A tyrosine sat in the middle of this site, on a strand flanked by valines and charged residues. The target was a DUF302 domain-containing protein from Acidilobus, possibly a single domain of it, and the binder was a nanobody. All structures and binding outcomes here were computed, not measured.

Target sequence: MKKIAAEAREVVKEIRDLGYRCSEPEDVGDCLESYVELDDNVVRLVFLQPRYTDLILVKLTDEVSGCEEAIYSPRGLYVLANNPREAADAIISKAKMLIAKPRSGPS

Starting nanobody: QVQLQESGGGLVQPGGSLRLSCAASGRVLIFFSEGWFRQAPGKGREFVASIEIIEGSTDYTDSVKGRFTISRDNAKNTMYLQMNNLKPEDTATYYCARRRVSVPLKEPGGGAHWGQGTQVTVSS

Predicted starting complex, target first:
């Protein structure tokens, strides 16, 4: 948990350096979450700890759910990256893809 | 489909306190801001308080500043309104609401999801 928290803070710092509002990572049980605002939308970032690699793993989602539900949900996009800057770039790119999809209900 | 459900309302004497909760059930879609509105009989619905999800910034209508505190427990996906030093003027049906887009909740417009309401009555 401590290693992933430090990585999550660095990723959030890189996202902020790219010009996006992004919340501090919070421990919400079995994972860390943060929220990034872009293009008048919000995307949830779920920071996960991969078992057999030092890569950074983040699930991007449009749902507010528990850690286990987020991990196993078929919705959302994954980012797998070598370092915080690479992660931040990929997160922004995939977050824009996620918010561009048609969704239920008026926003 | 998400439903918002308020709880914690009731009858209280002037000067008393209540804590309202707003919980969501079902598949919870993301939002930018959430908060509370209230409606007294014969009046329009008025903004009370809001909190936004990115930095936790809060906003309050003037008549409740210093008496009401909005907060959120992200792990429980639950929003609270702590109401202290209640006055008869605070009597109303209180509604929680969420808005997905990054427009302040107090501004008029669409895109808000509403709860069913909980009654708060302040009377001696």
């Amino acid at each position: 948990m401590k290693k992933i928290a430090a990585e999550a803070r660095e990723v959030v710092k890189e996202i902020r350096d790219l010009g996006y509002r992004c919340s501090e990572p919070e421990d919400v049980g079995d994972c860390l979450e943060s929220y990034v605002e872009l293009d008048d939308n919000v995307v949830r970032l779920v920071f996960l700890q991969p078992r057999y690699t030092d890569l950074i793993l983040v699930k991007l989602t449009d749902e507010v759910s528990g850690c286990e539900e987020a991990i196993y949900s078929p919705r959302g996009l994954y980012v797998l990256a070598n370092n915080p800057r690479e992660a931040a770039d990929a997160i922004i790119s995939k977050a824009k893809m996620l918010i561009a999809k048609p969704r239920s209900g008026p926003s | 489909q998400v439903q918002l459900q308020e709880s914690g309302g009731g009858l209280v004497q002037p000067g008393g306190s209540l804590r309202l909760s707003c919980a969501a059930s079902g598949r919870v879609l993301i939002f930018f801001s959430e908060g509370w509105f209230r409606q007294a009989p014969g009046k329009g619905r008025e903004f009370v308080a809001s909190i936004e999800i990115i930095e936790g910034s809060t906003d309050y209508t003037d008549s409740v500043k210093g008496r009401f505190t909005i907060s959120r427990d992200n792990a429980k996906n639950t929003m609270y309104l702590q109401m202290n030093n209640l006055k008869p003027e605070d009597t109303a049906t209180y509604y929680c609401a969420r808005r997905r887009v990054s427009v302040p909740l107090k501004e008029p417009g669409g895109g808000a999801h509403w709860g069913q309401g909980t009654q708060v009555t302040v009377s001696s």

Numbering ran sequentially along each chain, not by an antibody scheme. In the starting model, the binder's CDR1 and CDR2 met at that tyrosine, target Y35. CDR1 ran along the target's D62–V64 loop, CDR2 faced target R21, and CDR3 reached target E37 and R103.

## Trial 1: R27->T

Binder R27, in CDR1, formed a salt bridge with target E63 but also lay against the like-charged R75. It seemed from the prediction that the R27->T variant bound about as strongly as the starting design, which remained the running best. Threonine only grazed E63, so losing an attraction and a repulsion together may have evened out.

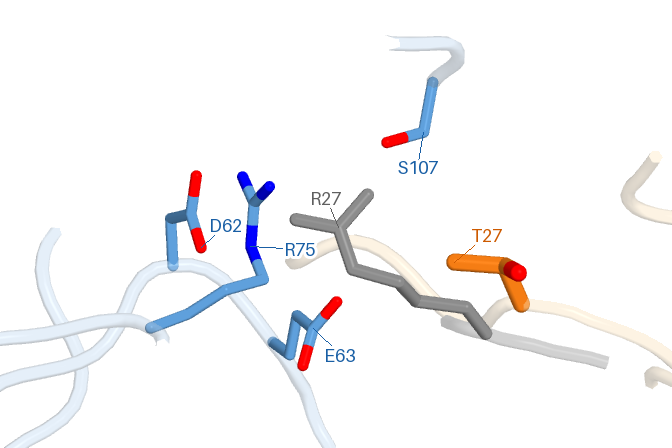
R27->T near target E63 and R75, with the old side chain gray, the new one orange and target residues blue. Each close-up shows one of several predicted models, with close polar atoms joined by dashes; only those that persist from model to model count as bonds in the text.

## Trial 2: R100->Q

Binder R100, in CDR3, rested against another positive residue, target R103. With R100->Q, the complex was predicted to be about as stable as before. Glutamine made no lasting target contact, and relief from repulsion perhaps just offset the lost packing. The mutation was not kept.

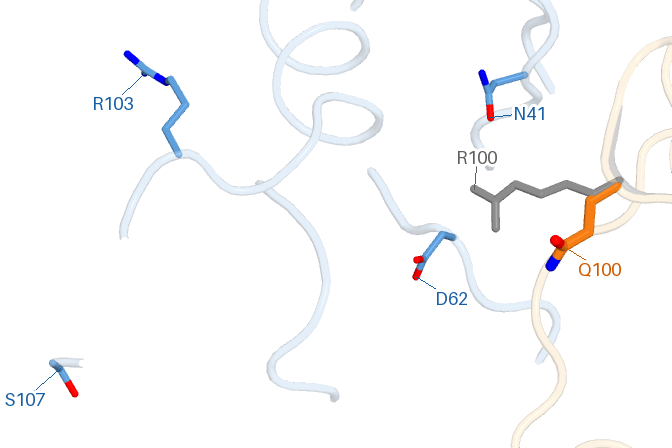
R100->Q near target N41, D62 and R103.

## Trial 3: V28->N

Binder V28, in CDR1, touched target V64 and shared a backbone hydrogen bond with it. When V28->N was applied, binding was expected to persist essentially unchanged. Asparagine kept both interactions, suggesting that neither depended on valine. The running best stayed the same.

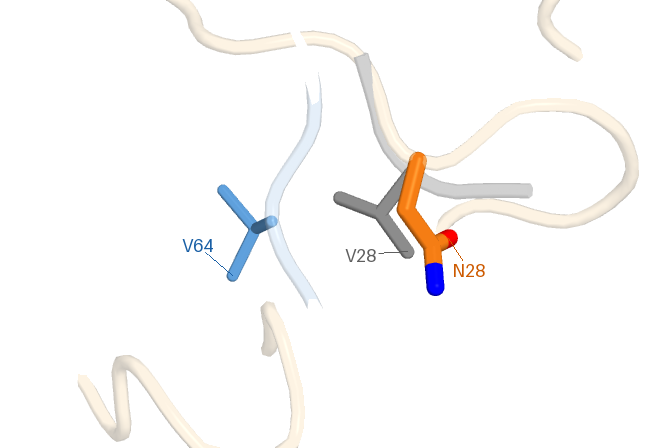
Binder V28->N beside target V64.

## Trial 4: I54->P

Binder I54, in CDR2, nestled among target R21, C22, Y35, V36 and E37. Predicted binding with I54->P worsened sharply, and the mutation was dropped. The variant could not be placed reliably on the target. Proline probably covered less of this broad patch, and its ring may have distorted the loop.

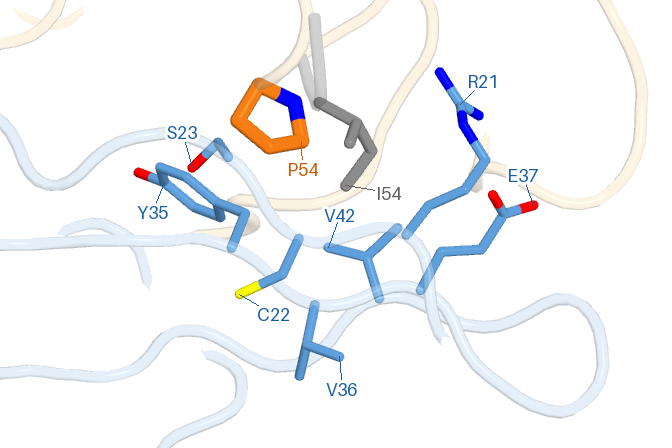
I54->P overlaid on the earlier pose, with target R21, C22, Y35, V36 and E37.

## Trial 5: G110->E

Binder G110, in CDR3, had no consistent contact with the target. The G110->E variant seemed, in the model, to bind about as strongly as the running best and was set aside. Glutamate found no partner either, which likely explained the indifference, although binder S102 gained contacts with target E37 and D40.

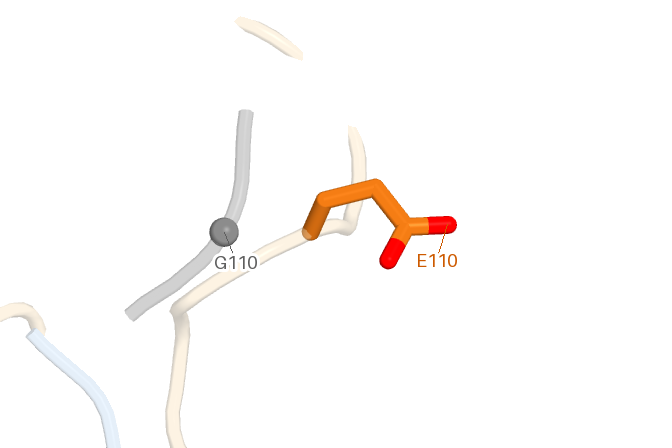
G110->E, with no target residue close enough to draw.

## Trial 6: G111->Y

The neighboring binder G111 also lacked a regular target contact. Once the binder acquired G111->Y, the complex was predicted to be less stable, so glycine stayed. No trustworthy pose emerged to explain the loss. A bulky ring may have disturbed the shape of CDR3.

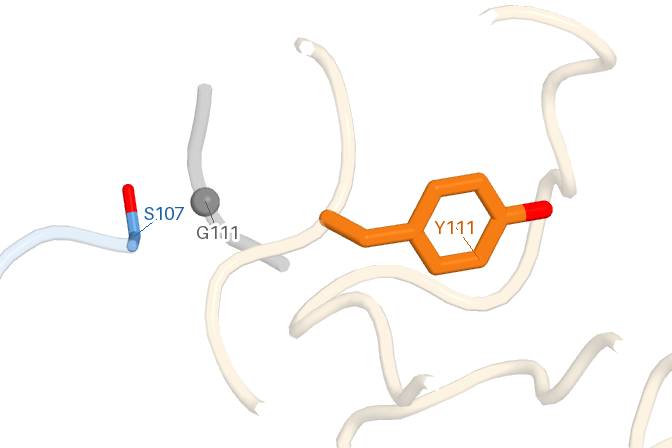
G111->Y overlaid on the earlier pose, near target S107.

## Trial 7: I30->P

Binder I30, in CDR1, contacted target Y35, V42, V43, R44, D62 and V64, and its backbone hydrogen-bonded to that of D62. When I30->P was applied, binding was expected to weaken greatly, and the mutation was discarded. The model gave no dependable arrangement. Proline lacks an amide hydrogen and restricts the backbone, so it plausibly disrupted the pairing with D62.

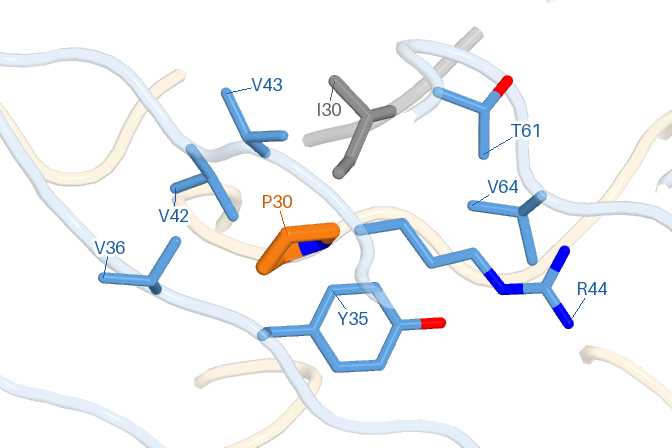
I30->P overlaid on the earlier pose, among target Y35, V42, R44 and V64.

## Trial 8: S102->K

Binder S102, in CDR3, hydrogen-bonded to target E37. Predicted binding with S102->K held. Lysine formed a salt bridge with E37, and binder F32 gained contacts with target E37, D40 and N41. The cost of stripping water from the charges may have cancelled these gains, and serine was retained.

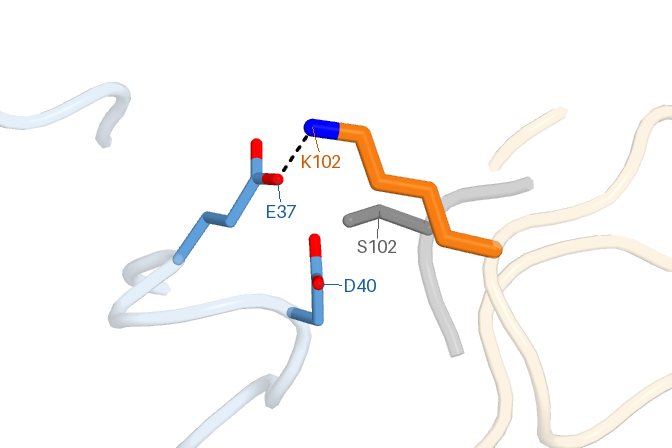
S102->K beside target E37 and D40.

## Trial 9: V28->Y

V28->Y put an aromatic ring in place of the binder valine that lay against target V64. The variant appeared in the prediction to bind about as strongly as the running best and was not adopted. Tyrosine lost the packing but kept the backbone hydrogen bond, probably the more important interaction.

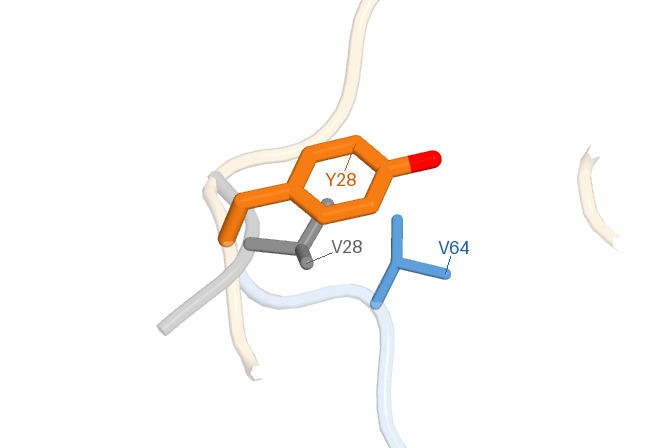
Binder V28->Y beside target V64.

## Trial 10: I30->T

I30->T placed a smaller, polar side chain where the binder's isoleucine reached across target Y35, V42–R44, D62 and V64. With this mutation, the complex was predicted to be more stable, and the variant became the running best.

Threonine touched fewer residues, V42 and D62, but kept the backbone bond to D62 and added a hydrogen bond to the backbone of V42. Binder L29, F32 and E55 gained packing against target D62, E37 and R21, respectively, while binder S102 lost its bond to E37. Threonine branches at the beta carbon, as isoleucine does, so it likely preserved the loop's shape while satisfying a backbone polar group that a hydrocarbon could not.

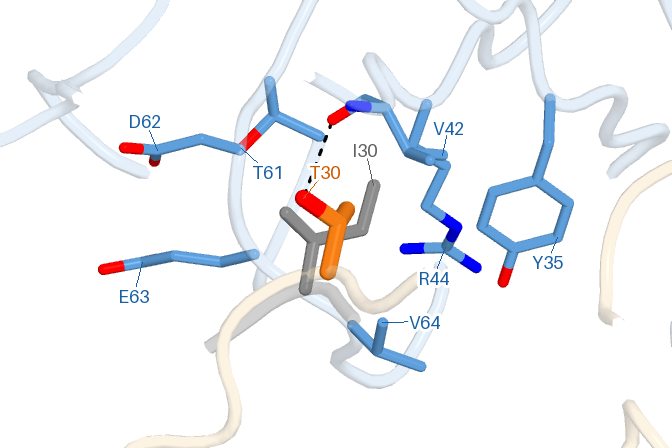
I30->T among target Y35, V42, D62 and V64.

## Trial 11: T30->K

Binder T30 now linked the backbones of target V42 and D62. It seemed from the model that the T30->K variant bound far less strongly than the running best, so threonine stayed. No convincing pose was found. Lysine was probably too long to reproduce the bond to V42, and its charge may have been unwelcome near target R44.

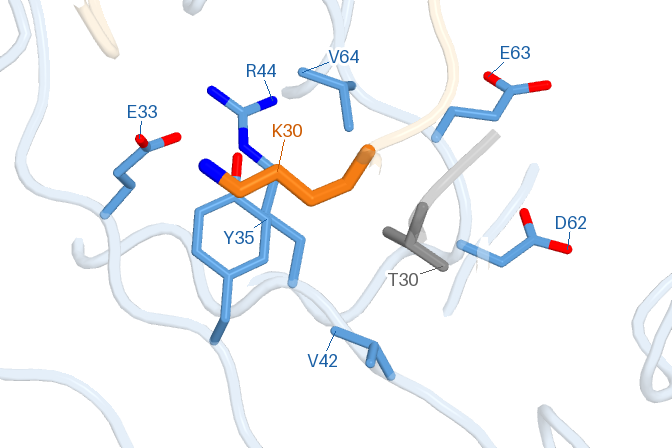
T30->K overlaid on the earlier pose, with target Y35, V42, R44 and D62.

## Trial 12: T30->Y

T30->Y replaced the same binder threonine, between target V42 and D62, with another hydroxyl-bearing residue. The resulting complex was predicted to be much less stable, and the mutation was rejected. Its geometry was uncertain, but a hydroxyl at the end of a large ring presumably could not substitute for one held close to the backbone.

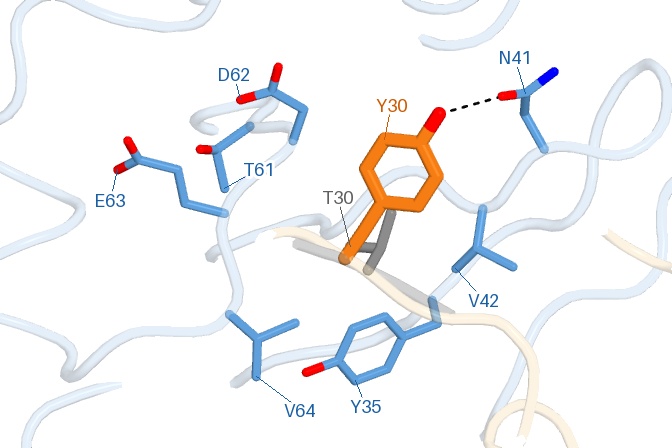
T30->Y among target Y35, V42, D62 and V64.

## Trial 13: L29->H

Binder L29, in CDR1, leaned on target D62. When L29->H was applied, binding was expected to remain much the same. Histidine made the same contact, suggesting that it did not require a strongly hydrophobic side chain. Leucine was carried forward.

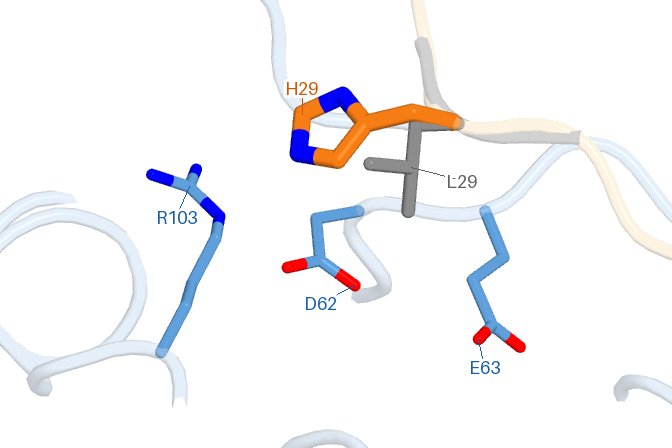
L29->H near target D62, E63 and R103.

## Trial 14: E52->W

Binder E52, in CDR2, formed a salt bridge with target R21. Predicted binding with E52->W worsened greatly, and glutamate was kept. The model could not settle on a pose. Losing the charge pair was a likely cause, though tryptophan's bulk could also have contributed.

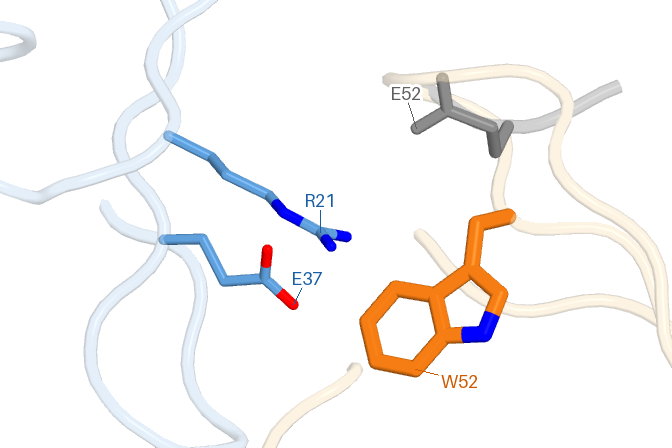
E52->W near target R21 and E37.

## Trial 15: V28->M

Binder V28 still touched target V64 and paired with its backbone. The V28->M variant seemed, by computation, to bind about as strongly as the running best and was left behind. Like tyrosine, methionine kept only the backbone bond, which apparently sufficed. Binder T30 and F31 gained contacts with target E63 and V64, respectively.

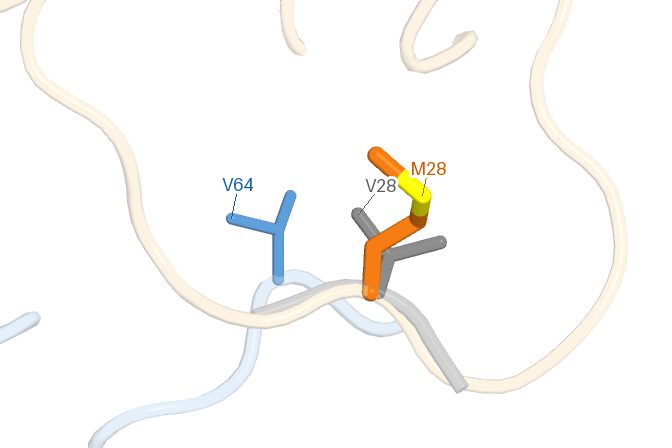
Binder V28->M beside target V64.

## Trial 16: E52->D

E52->D shortened the binder's salt-bridge partner for target R21 by one methylene group while preserving its charge. With this mutation, the complex was predicted to be far less stable, and glutamate again stayed. No reliable pose was available, but the result suggested that reach mattered and that negative charge alone was not enough.

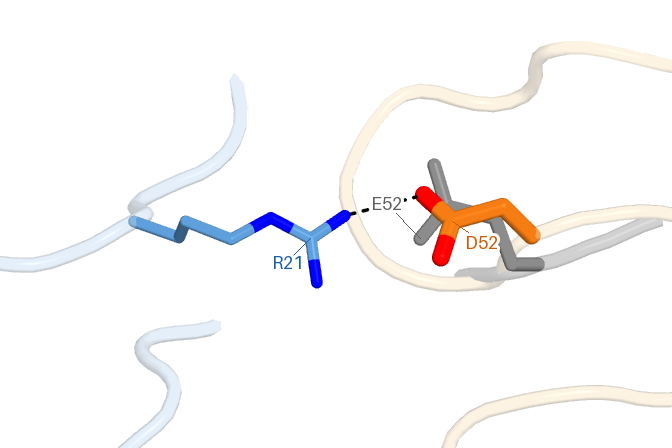
E52->D beside target R21.

## Trial 17: V28->S

V28->S put a small polar residue in place of the binder valine alongside target V64. When it was applied, binding was expected to strengthen, and the variant, which also carried I30->T, became the running best.

Serine kept the backbone bond to V64 without packing against it. Binder T30, F31 and I54 gained contacts with target E63, V64 and V42, respectively, while framework N74 lost packing against target E26. Methionine had brought the same T30 and F31 contacts without benefit, so the contacts did not fully explain the gain. Serine, the smallest residue tried here, may have let CDR1 settle more comfortably.

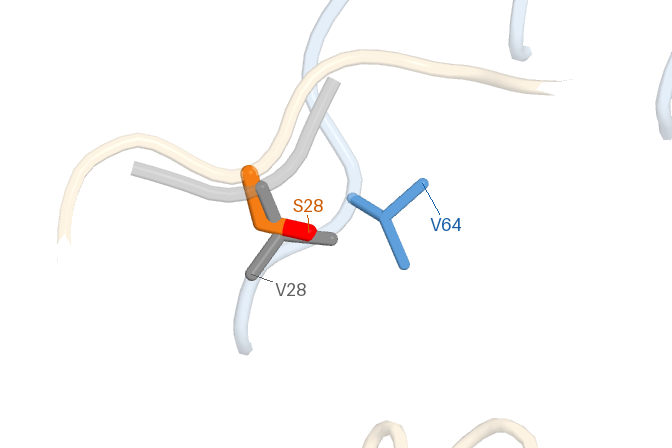
Binder V28->S beside target V64.

## Trial 18: A112->Y

Binder A112, in CDR3, had no persistent target contact. Predicted binding with A112->Y held, and the mutation was not taken up. Tyrosine did not engage the target either, probably the reason it mattered little. Binder S102 traded a hydrogen bond with target D40 for one with E37.

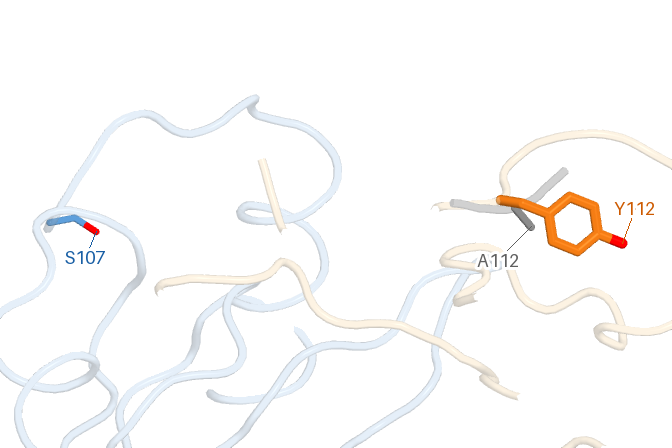
A112->Y near target S107.

## Trial 19: V101->G

Binder V101, in CDR3, only brushed target D40. It seemed from the prediction that the V101->G variant bound far less strongly than the running best, so valine remained. No credible pose emerged, and so slight a contact could not explain the loss. Valine may have braced CDR3 in a way that flexible glycine could not.

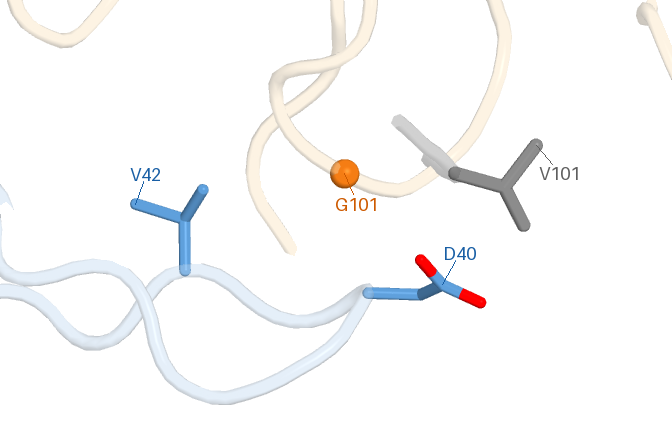
V101->G near target D40 and V42.

## What the predictions favored

The best design overall carried V28->S/I30->T. It was predicted to bind far better than the start, with moderate confidence in the modelled interface.

Final nanobody: QVQLQESGGGLVQPGGSLRLSCAASGRSLTFFSEGWFRQAPGKGREFVASIEIIEGSTDYTDSVKGRFTISRDNAKNTMYLQMNNLKPEDTATYYCARRRVSVPLKEPGGGAHWGQGTQVTVSS

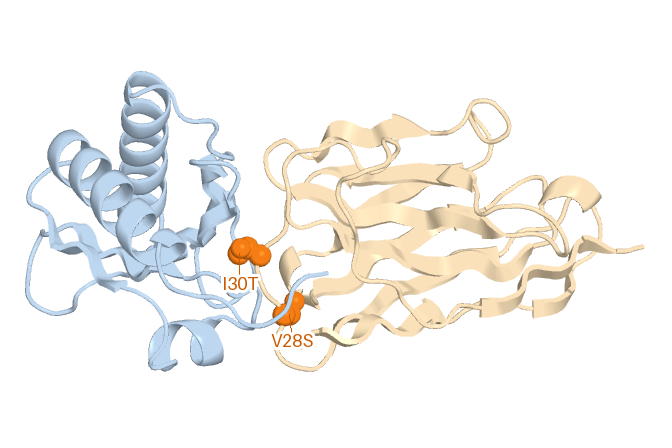
The final complex, with the target pale blue, the binder pale orange and the side chains changed by V28->S/I30->T as orange spheres.

The predictions favored a CDR1 whose backbone paired with target V64 and D62 through binder positions 28 and 30. Position 30 did best with threonine, whose short polar side chain could bond to the backbone of target V42. Position 28 tolerated varied side chains but preferred serine. In CDR2, the model favored glutamate at 52 to reach target R21 and hydrophobic isoleucine at 54 to cover the patch around Y35. Binder F31, F32, I53 and E55 also contacted the target but were never varied.

The mutations tried at binder positions 27, 29, 100, 102, 110 and 112 made little predicted difference, even when they added a salt bridge or removed a repulsion. The predictions argued against proline at 30 or 54, long or bulky residues at 30, and a shorter acid or a large aromatic at 52. They also disfavored glycine at 101 and tyrosine at 111, where the original residues hardly met the target but may have maintained the shape of CDR3.